# Editing a minibinder against Leptospirillum ferrooxidans acylphosphatase

The binder covered a patch of the acylphosphatase from Leptospirillum ferrooxidans where a glycine-rich loop runs into a helix. This surface offered exposed backbone, positively charged side chains and a phenylalanine on a neighbouring loop.

Target sequence: MMSETPSGRPHFPTTAVTESIIVSGHVHGVGYRAFVLSHALRLGLWGKVRNQEDKTVLVVVSGLPDAIDQLVLELQKGPFGSRVDCVLRTSLGVAGEQSGPFVIDRDL

Starting binder, 83 residues: MTLEELADKIEEKMKEKIKSLENKKLIRVLYYLIEELFDMVEERPDDSPKELKKNFKQMVYSVYPGEEFDEIREFIKEMLEEL

This is the structural model for those sequences.
Amino acid sequence: MMSETPSGRPHFPTTAVTESIIVSGHVHGVGYRAFVLSHALRLGLWGKVRNQEDKTVLVVVSGLPDAIDQLVLELQKGPFGSRVDCVLRTSLGVAGEQSGPFVIDRDL
Amino acid sequence: MTLEELADKIEEKMKEKIKSLENKKLIRVLYYLIEELFDMVEERPDDSPKELKKNFKQMVYSVYPGEEFDEIREFIKEMLEEL
């Protein structure tokens, strides 16, 4: 989770970050979004997942870097019936405060 | 029965189940599964109804294996057997 300035005081060294992750392969029509949601919730991450028109899956995820790393390990496996060809990560910097639980976002 | 007619019936049954549930986590799961169902139909429009049932059940079991989802898995299994 996000670290805080102290009572008040010392800045905690671990800070939540946001990543944009693009997953390519055979990842539509196989339950990939639900798979991502299930793991993101288990790992205490927030953000969203959506299908994209180019047949990729977009994950925008925030939380502790170690938890995001664990999510990526699962993203590389995928659910039964999927084939994951690439997981492309882009750092978006320090995350803001949690704005709600991880959700499946509306498709385009 | 066509593939789309089967998907519509599955959606109808799942929405009926949602009305009977109080657990918000399970309700949310069923709504997401409805979205995944129609993704499957869109991605594989030439599948038979039998193939859709098999693939949808396998997906549900793959994505939601934990004991807290036993009710979802049993519902999906029984509902698909009826259809």

The binder's second helix laid E36, D39 and E43 along the target's stretch from H28 to A34, forming salt bridges with target R33 and K55. Its third helix rested against target G31, A34, F35 and F80. All structures and outcomes here were computed, and none was confirmed by experiment.

Round 1. D39S replaced an aspartate that formed a salt bridge with target R33 and a hydrogen bond with target N51. The variant was a poorer predicted binder, so the starting design remained the current lead. Serine only grazed target H28, G29 and N51, and nearby contacts rearranged. Losing the charge that paired with the arginine was the likely cost.

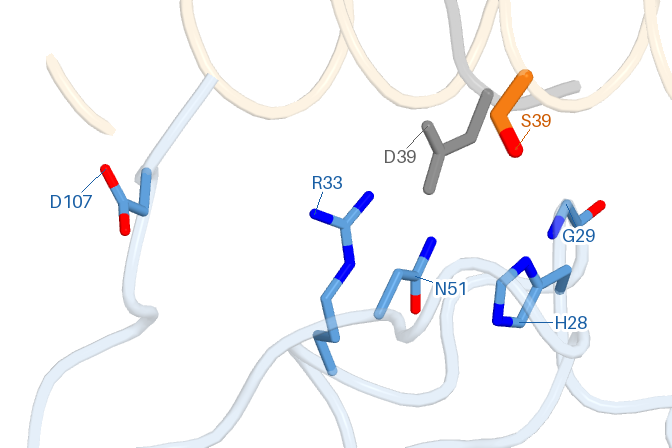
D39S beside target H28, G29, R33 and N51, with the old side chain gray, the new one orange and target residues blue. Only one of the repeated predictions is pictured each time, with dashes for its possible hydrogen bonds; the description keeps to bonds found in a majority of the models.

Round 2. D8N+G66L changed a first-helix aspartate and a loop glycine, neither in steady contact with the target. The modelled interface deteriorated sharply, and both edits were dropped. The binder could no longer be placed reliably, which the contacts did not explain. Leucine may have strained a loop suited to glycine, but neither edit was tested alone.

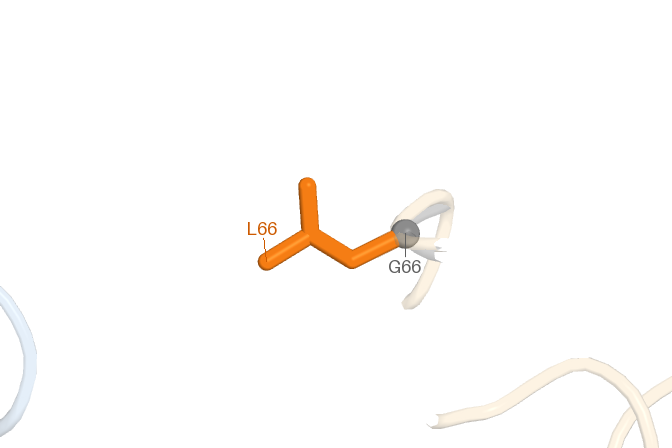
G66L, overlaid on the earlier pose, with no target residue near enough to draw.

Round 3. D39E+Q58G lengthened the acid that engaged target R33 and N51 and removed a third-helix side chain lying against target F80. The pair was expected to enhance affinity, and this variant became the current lead. Glutamate kept both partners and also reached target G29, while glycine hardly met F80. Binder E36 lost a hydrogen bond to the backbone of target A34. This round alone could not show which edit helped.

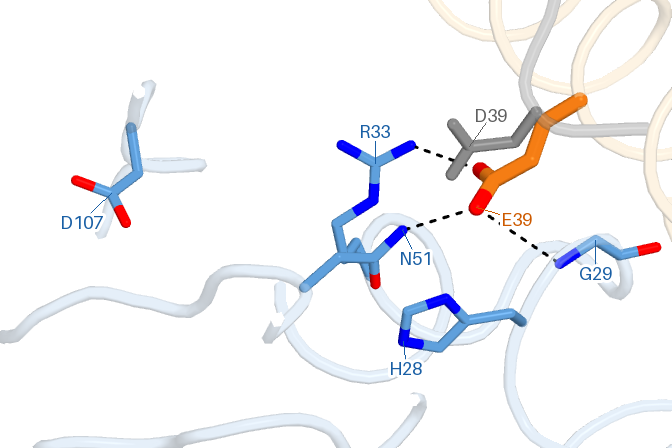
D39E with target H28, G29, R33 and N51.

Round 4. V29L+E39D enlarged a second-helix valine with no steady target contact and shortened the glutamate touching target G29, R33 and N51. The result was expected to be a weaker binder and was set aside. Leucine stayed off the target, aspartate kept only the R33 salt bridge, and binder V63 lost a backbone hydrogen bond to target S38. Either edit could have been responsible.

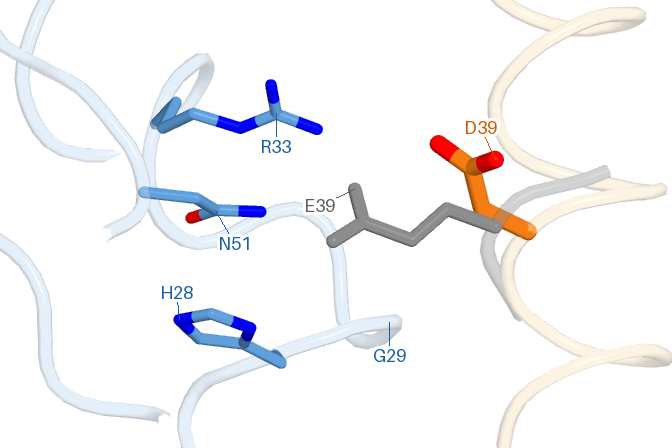
E39D near target H28, G29, R33 and N51.

Round 5. E39D alone shortened the same glutamate at target G29, R33 and N51. Predicted affinity was essentially unchanged, and the current lead kept E39. Aspartate retained the salt bridge, and binder E36 regained its bond to target A34. Either acid apparently served, which pointed to V29L as the liability in round 4 and Q58G as the benefit in round 3.

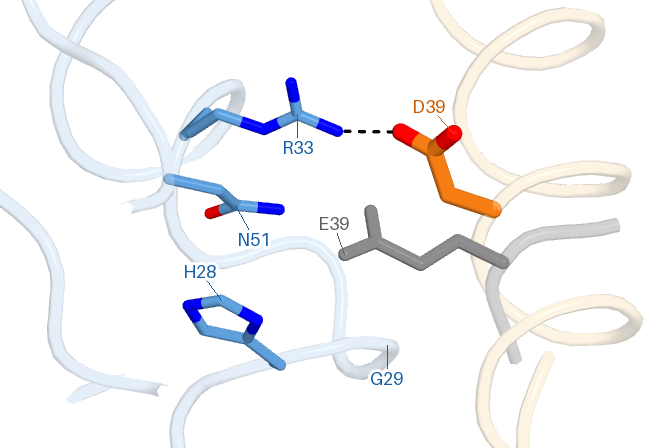
E39D facing target H28, G29, R33 and N51.

Round 6. E36R+E43L replaced two second-helix glutamates. E36 had bonded to the backbone of target G31 and paired with target R33, while E43 had lain against target H28 and G29 and paired with target K55. The variant was a far poorer predicted binder and was discarded. No dependable binding arrangement emerged, plausibly because both salt bridges were removed and one arginine now confronted another.

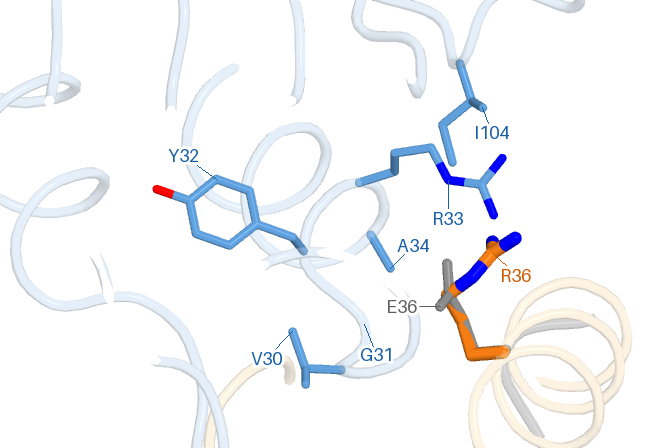
E36R, overlaid on the earlier pose, with target G31, R33 and A34.

Round 7. G66E put an acid in place of the loop glycine, which had no lasting target contact. The modelled interface neither improved nor deteriorated appreciably, and the edit was not kept. Glutamate merely brushed target R42, probably too loosely for their opposite charges to matter. The loop evidently did not require glycine.

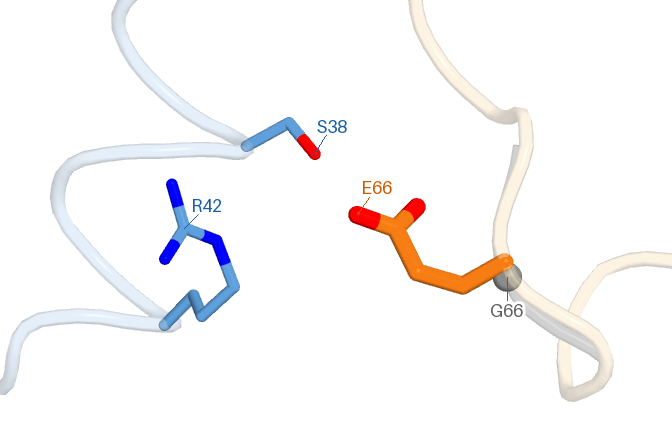
G66E with target S38 and R42.

Round 8. E39D+K54V shortened the acid at target G29, R33 and N51 and replaced a third-helix lysine resting on target F80. The combination was expected to reduce affinity greatly and was not retained. The binder's placement became uncertain. Since E39D alone had been neutral, K54V was the likelier cause: valine lacks lysine's long hydrocarbon reach and is less favorable in helices.

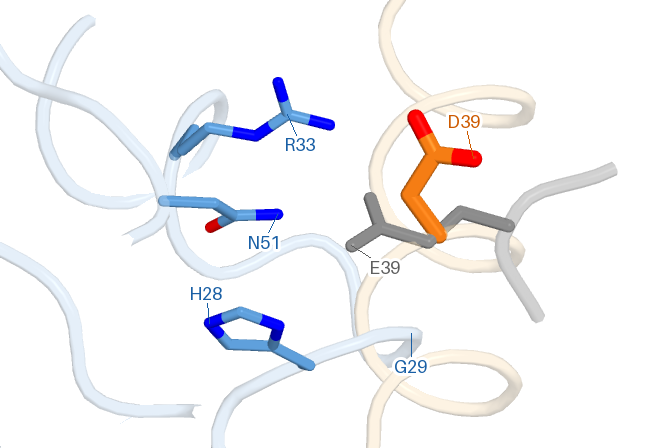
E39D, overlaid on the earlier pose, with target H28, G29, R33 and N51.

Round 9. R44F exchanged a loop arginine that leaned on target H26 and hydrogen-bonded to it. A much weaker binder was predicted, so arginine stayed. The variant had no well-defined position on the target. Phenylalanine can stack with histidine but cannot replace that hydrogen bond, suggesting that the polar contact mattered.

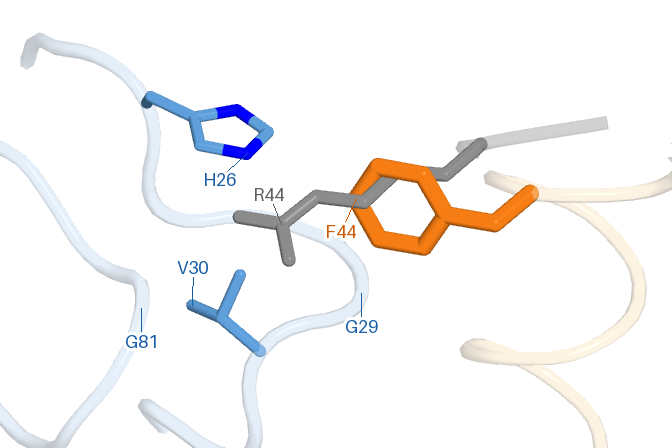
R44F with target H26, G29, V30 and G81.

Round 10. V29L+R44F changed the valine lying off the interface along with the arginine at target H26. The modelled interface deteriorated severely, and the current lead stood. Again there was no reliable docking, for which the loss of the arginine was probably sufficient.

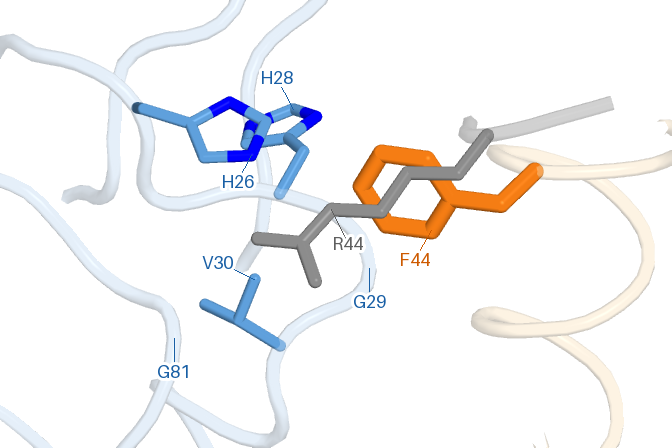
R44F among target H26, H28, G29, V30 and G81.

Round 11. E39A trimmed the glutamate contacting target G29, R33 and N51 to a methyl group. This was expected to reduce affinity substantially, and glutamate was retained. Alanine made only faint contact with G29 and R33. Together with the serine and aspartate results, this suggested that the position needed a negative charge more than a particular length.

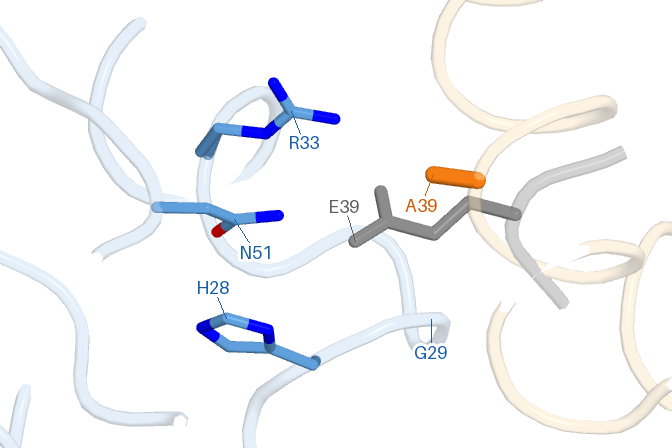
E39A with target H28, G29, R33 and N51.

Round 12. E36F+E43Q altered the glutamate at target G31 and R33 and the one at target H28, G29 and K55. The variant, a far poorer predicted binder, was dropped. It could not be positioned with confidence. Both charges were gone, and an aromatic ring may have crowded backbone that needed a hydrogen-bond partner.

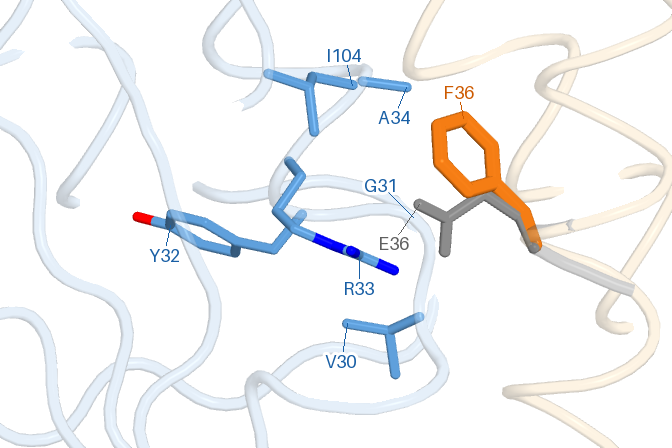
E36F, overlaid on the earlier pose, with target G31, R33 and A34.

Round 13. E36G+M40E removed the acid at target G31 and R33 and introduced one a helical turn later, where methionine had covered target G29. Predicted affinity fell steeply, and neither edit was carried forward. No convincing complex formed. The relocated acid apparently could not stand in for E36, though losing the methionine may also have hurt.

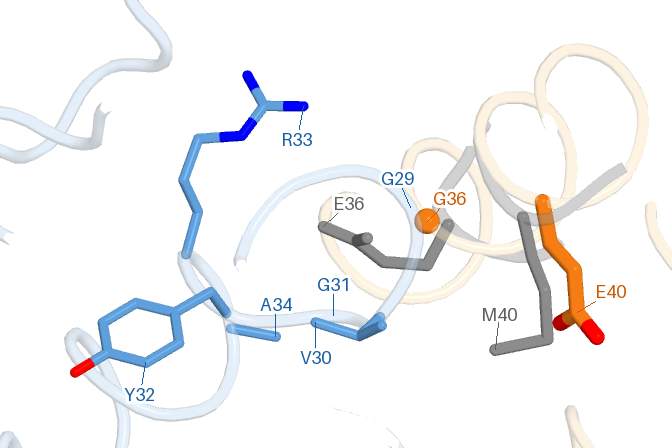
E36G+M40E with target G29, V30, G31, R33 and A34.

Round 14. E36N+E43T substituted shorter, neutral polar residues for the glutamates paired with target R33 and K55. This variant was expected to be a much weaker binder, leaving the current lead in place. Asparagine scarcely reached target G31, and threonine touched only target G29. With both salt bridges absent, polarity alone seemed insufficient, although the two edits' shares could not be separated.

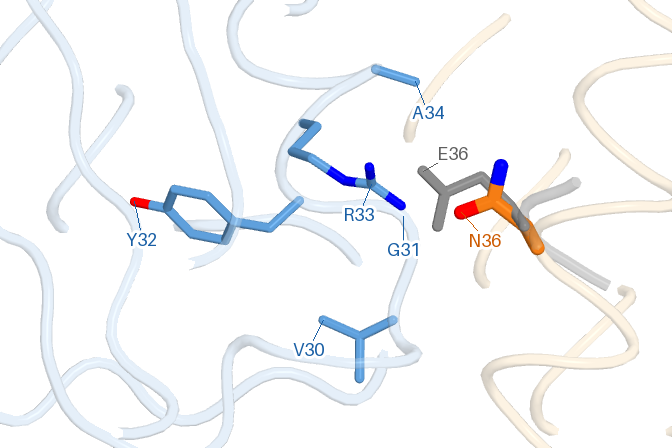
E36N with target V30, G31, R33 and A34.

Round 15. K54I+V63L changed the lysine on target F80 and a valine that nestled against target A34 and F35, its backbone bonded to target S38. The modelled interface deteriorated markedly, and the pair was rejected. The binding orientation was left unresolved. Isoleucine may have shared valine's drawbacks at position 54, or leucine may have been too bulky at 63.

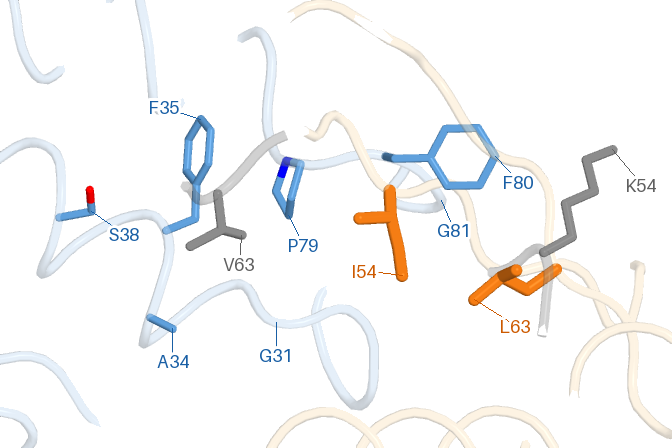
K54I+V63L, overlaid on the earlier pose, with target A34, F35, S38 and F80.

Round 16. G58V added a side chain where glycine had only skimmed target F80. The variant was a better predicted binder and became the current lead. Valine sat against the ring, and this nonpolar contact probably suited it better than glycine or the original polar glutamine. The second helix also adjusted: binder Y32 and E35 engaged target R33 as binder E39 lost that salt bridge, and binder E36 bonded to the backbone of target G29.

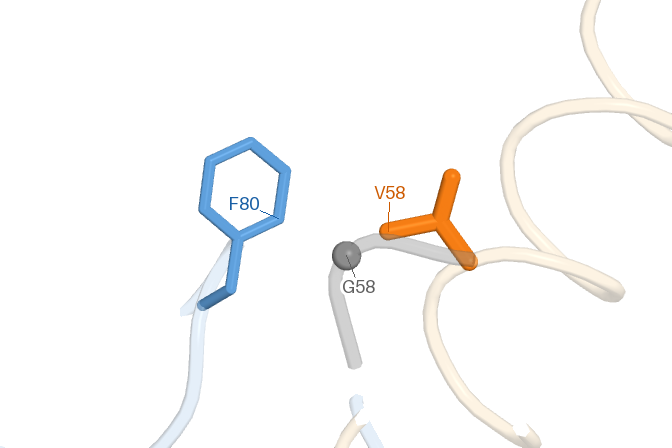
G58V with target F80.

Round 17. Y64L replaced a loop tyrosine lying against target A34. The edit was expected to reduce affinity sharply, so tyrosine remained. No trustworthy placement was found. The broad ring may have supported the interface edge or the binder's own fold in a way leucine could not.

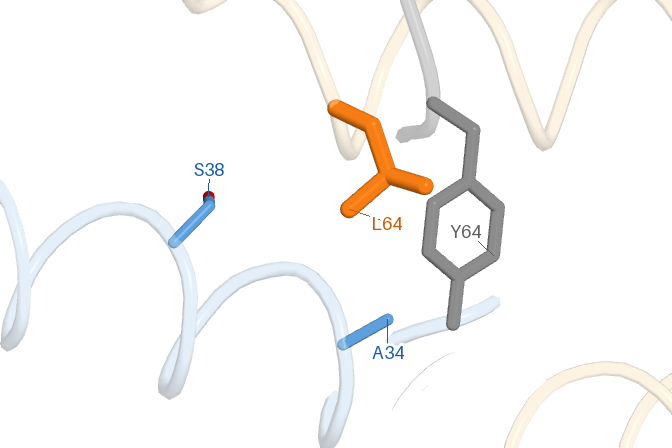
Y64L with target A34 and S38.

Round 18. Y32A+E39D cut back a binder tyrosine that touched target R33, A34 and I104 and bonded to the A34 backbone, and shortened a glutamate that by now engaged target H28 and K55. The modelled interface improved, and both edits were kept. The binder shifted, with alanine against target A34 and aspartate engaging target R33, N51 and the G29 backbone. Binder R28 gained contacts with target L41, P101 and the F102 backbone, while binder E36 let go of target G29 and binder E42 of target K55. Removing the bulky ring may have allowed this new seating, but Y32A was never tested alone.

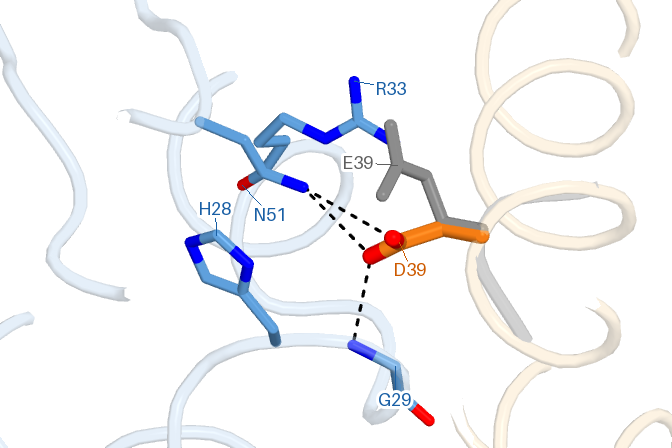
E39D with target H28, G29, R33 and N51, the old binder overlaid on the new pose.

The design from round 18 was the best overall, a far better predicted binder than the start, with a confidently modelled interface. Its net changes were Y32A+Q58V, since position 39 had returned to aspartate.

Final binder: MTLEELADKIEEKMKEKIKSLENKKLIRVLYALIEELFDMVEERPDDSPKELKKNFKVMVYSVYPGEEFDEIREFIKEMLEEL

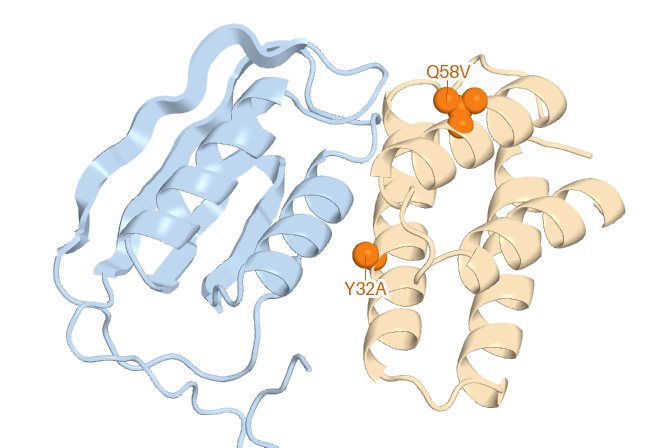
The final complex, with the target pale blue, the binder pale orange and the side chains changed by Y32A+Q58V as orange spheres.

For this target, the predictions favored a row of acids along the binder's second helix: E36 against target R33 and the adjoining backbone, aspartate or glutamate at 39 near target R33 and N51, and E43 beside target K55. The evidence was cleanest at 39, because 36 and 43 were only edited in combinations. The predictions also favored valine at 58 against target F80 and, alongside D39, a small residue at 32 against target A34. Binder M40, M59 and V63 supplied further nonpolar contact in the final model, and binder R44, Y64 and probably K54 were worth preserving. The changes to avoid were neutralizing or reversing the acids, placing valine or isoleucine at 54, and assuming that a position off the interface, such as 29, could be enlarged freely.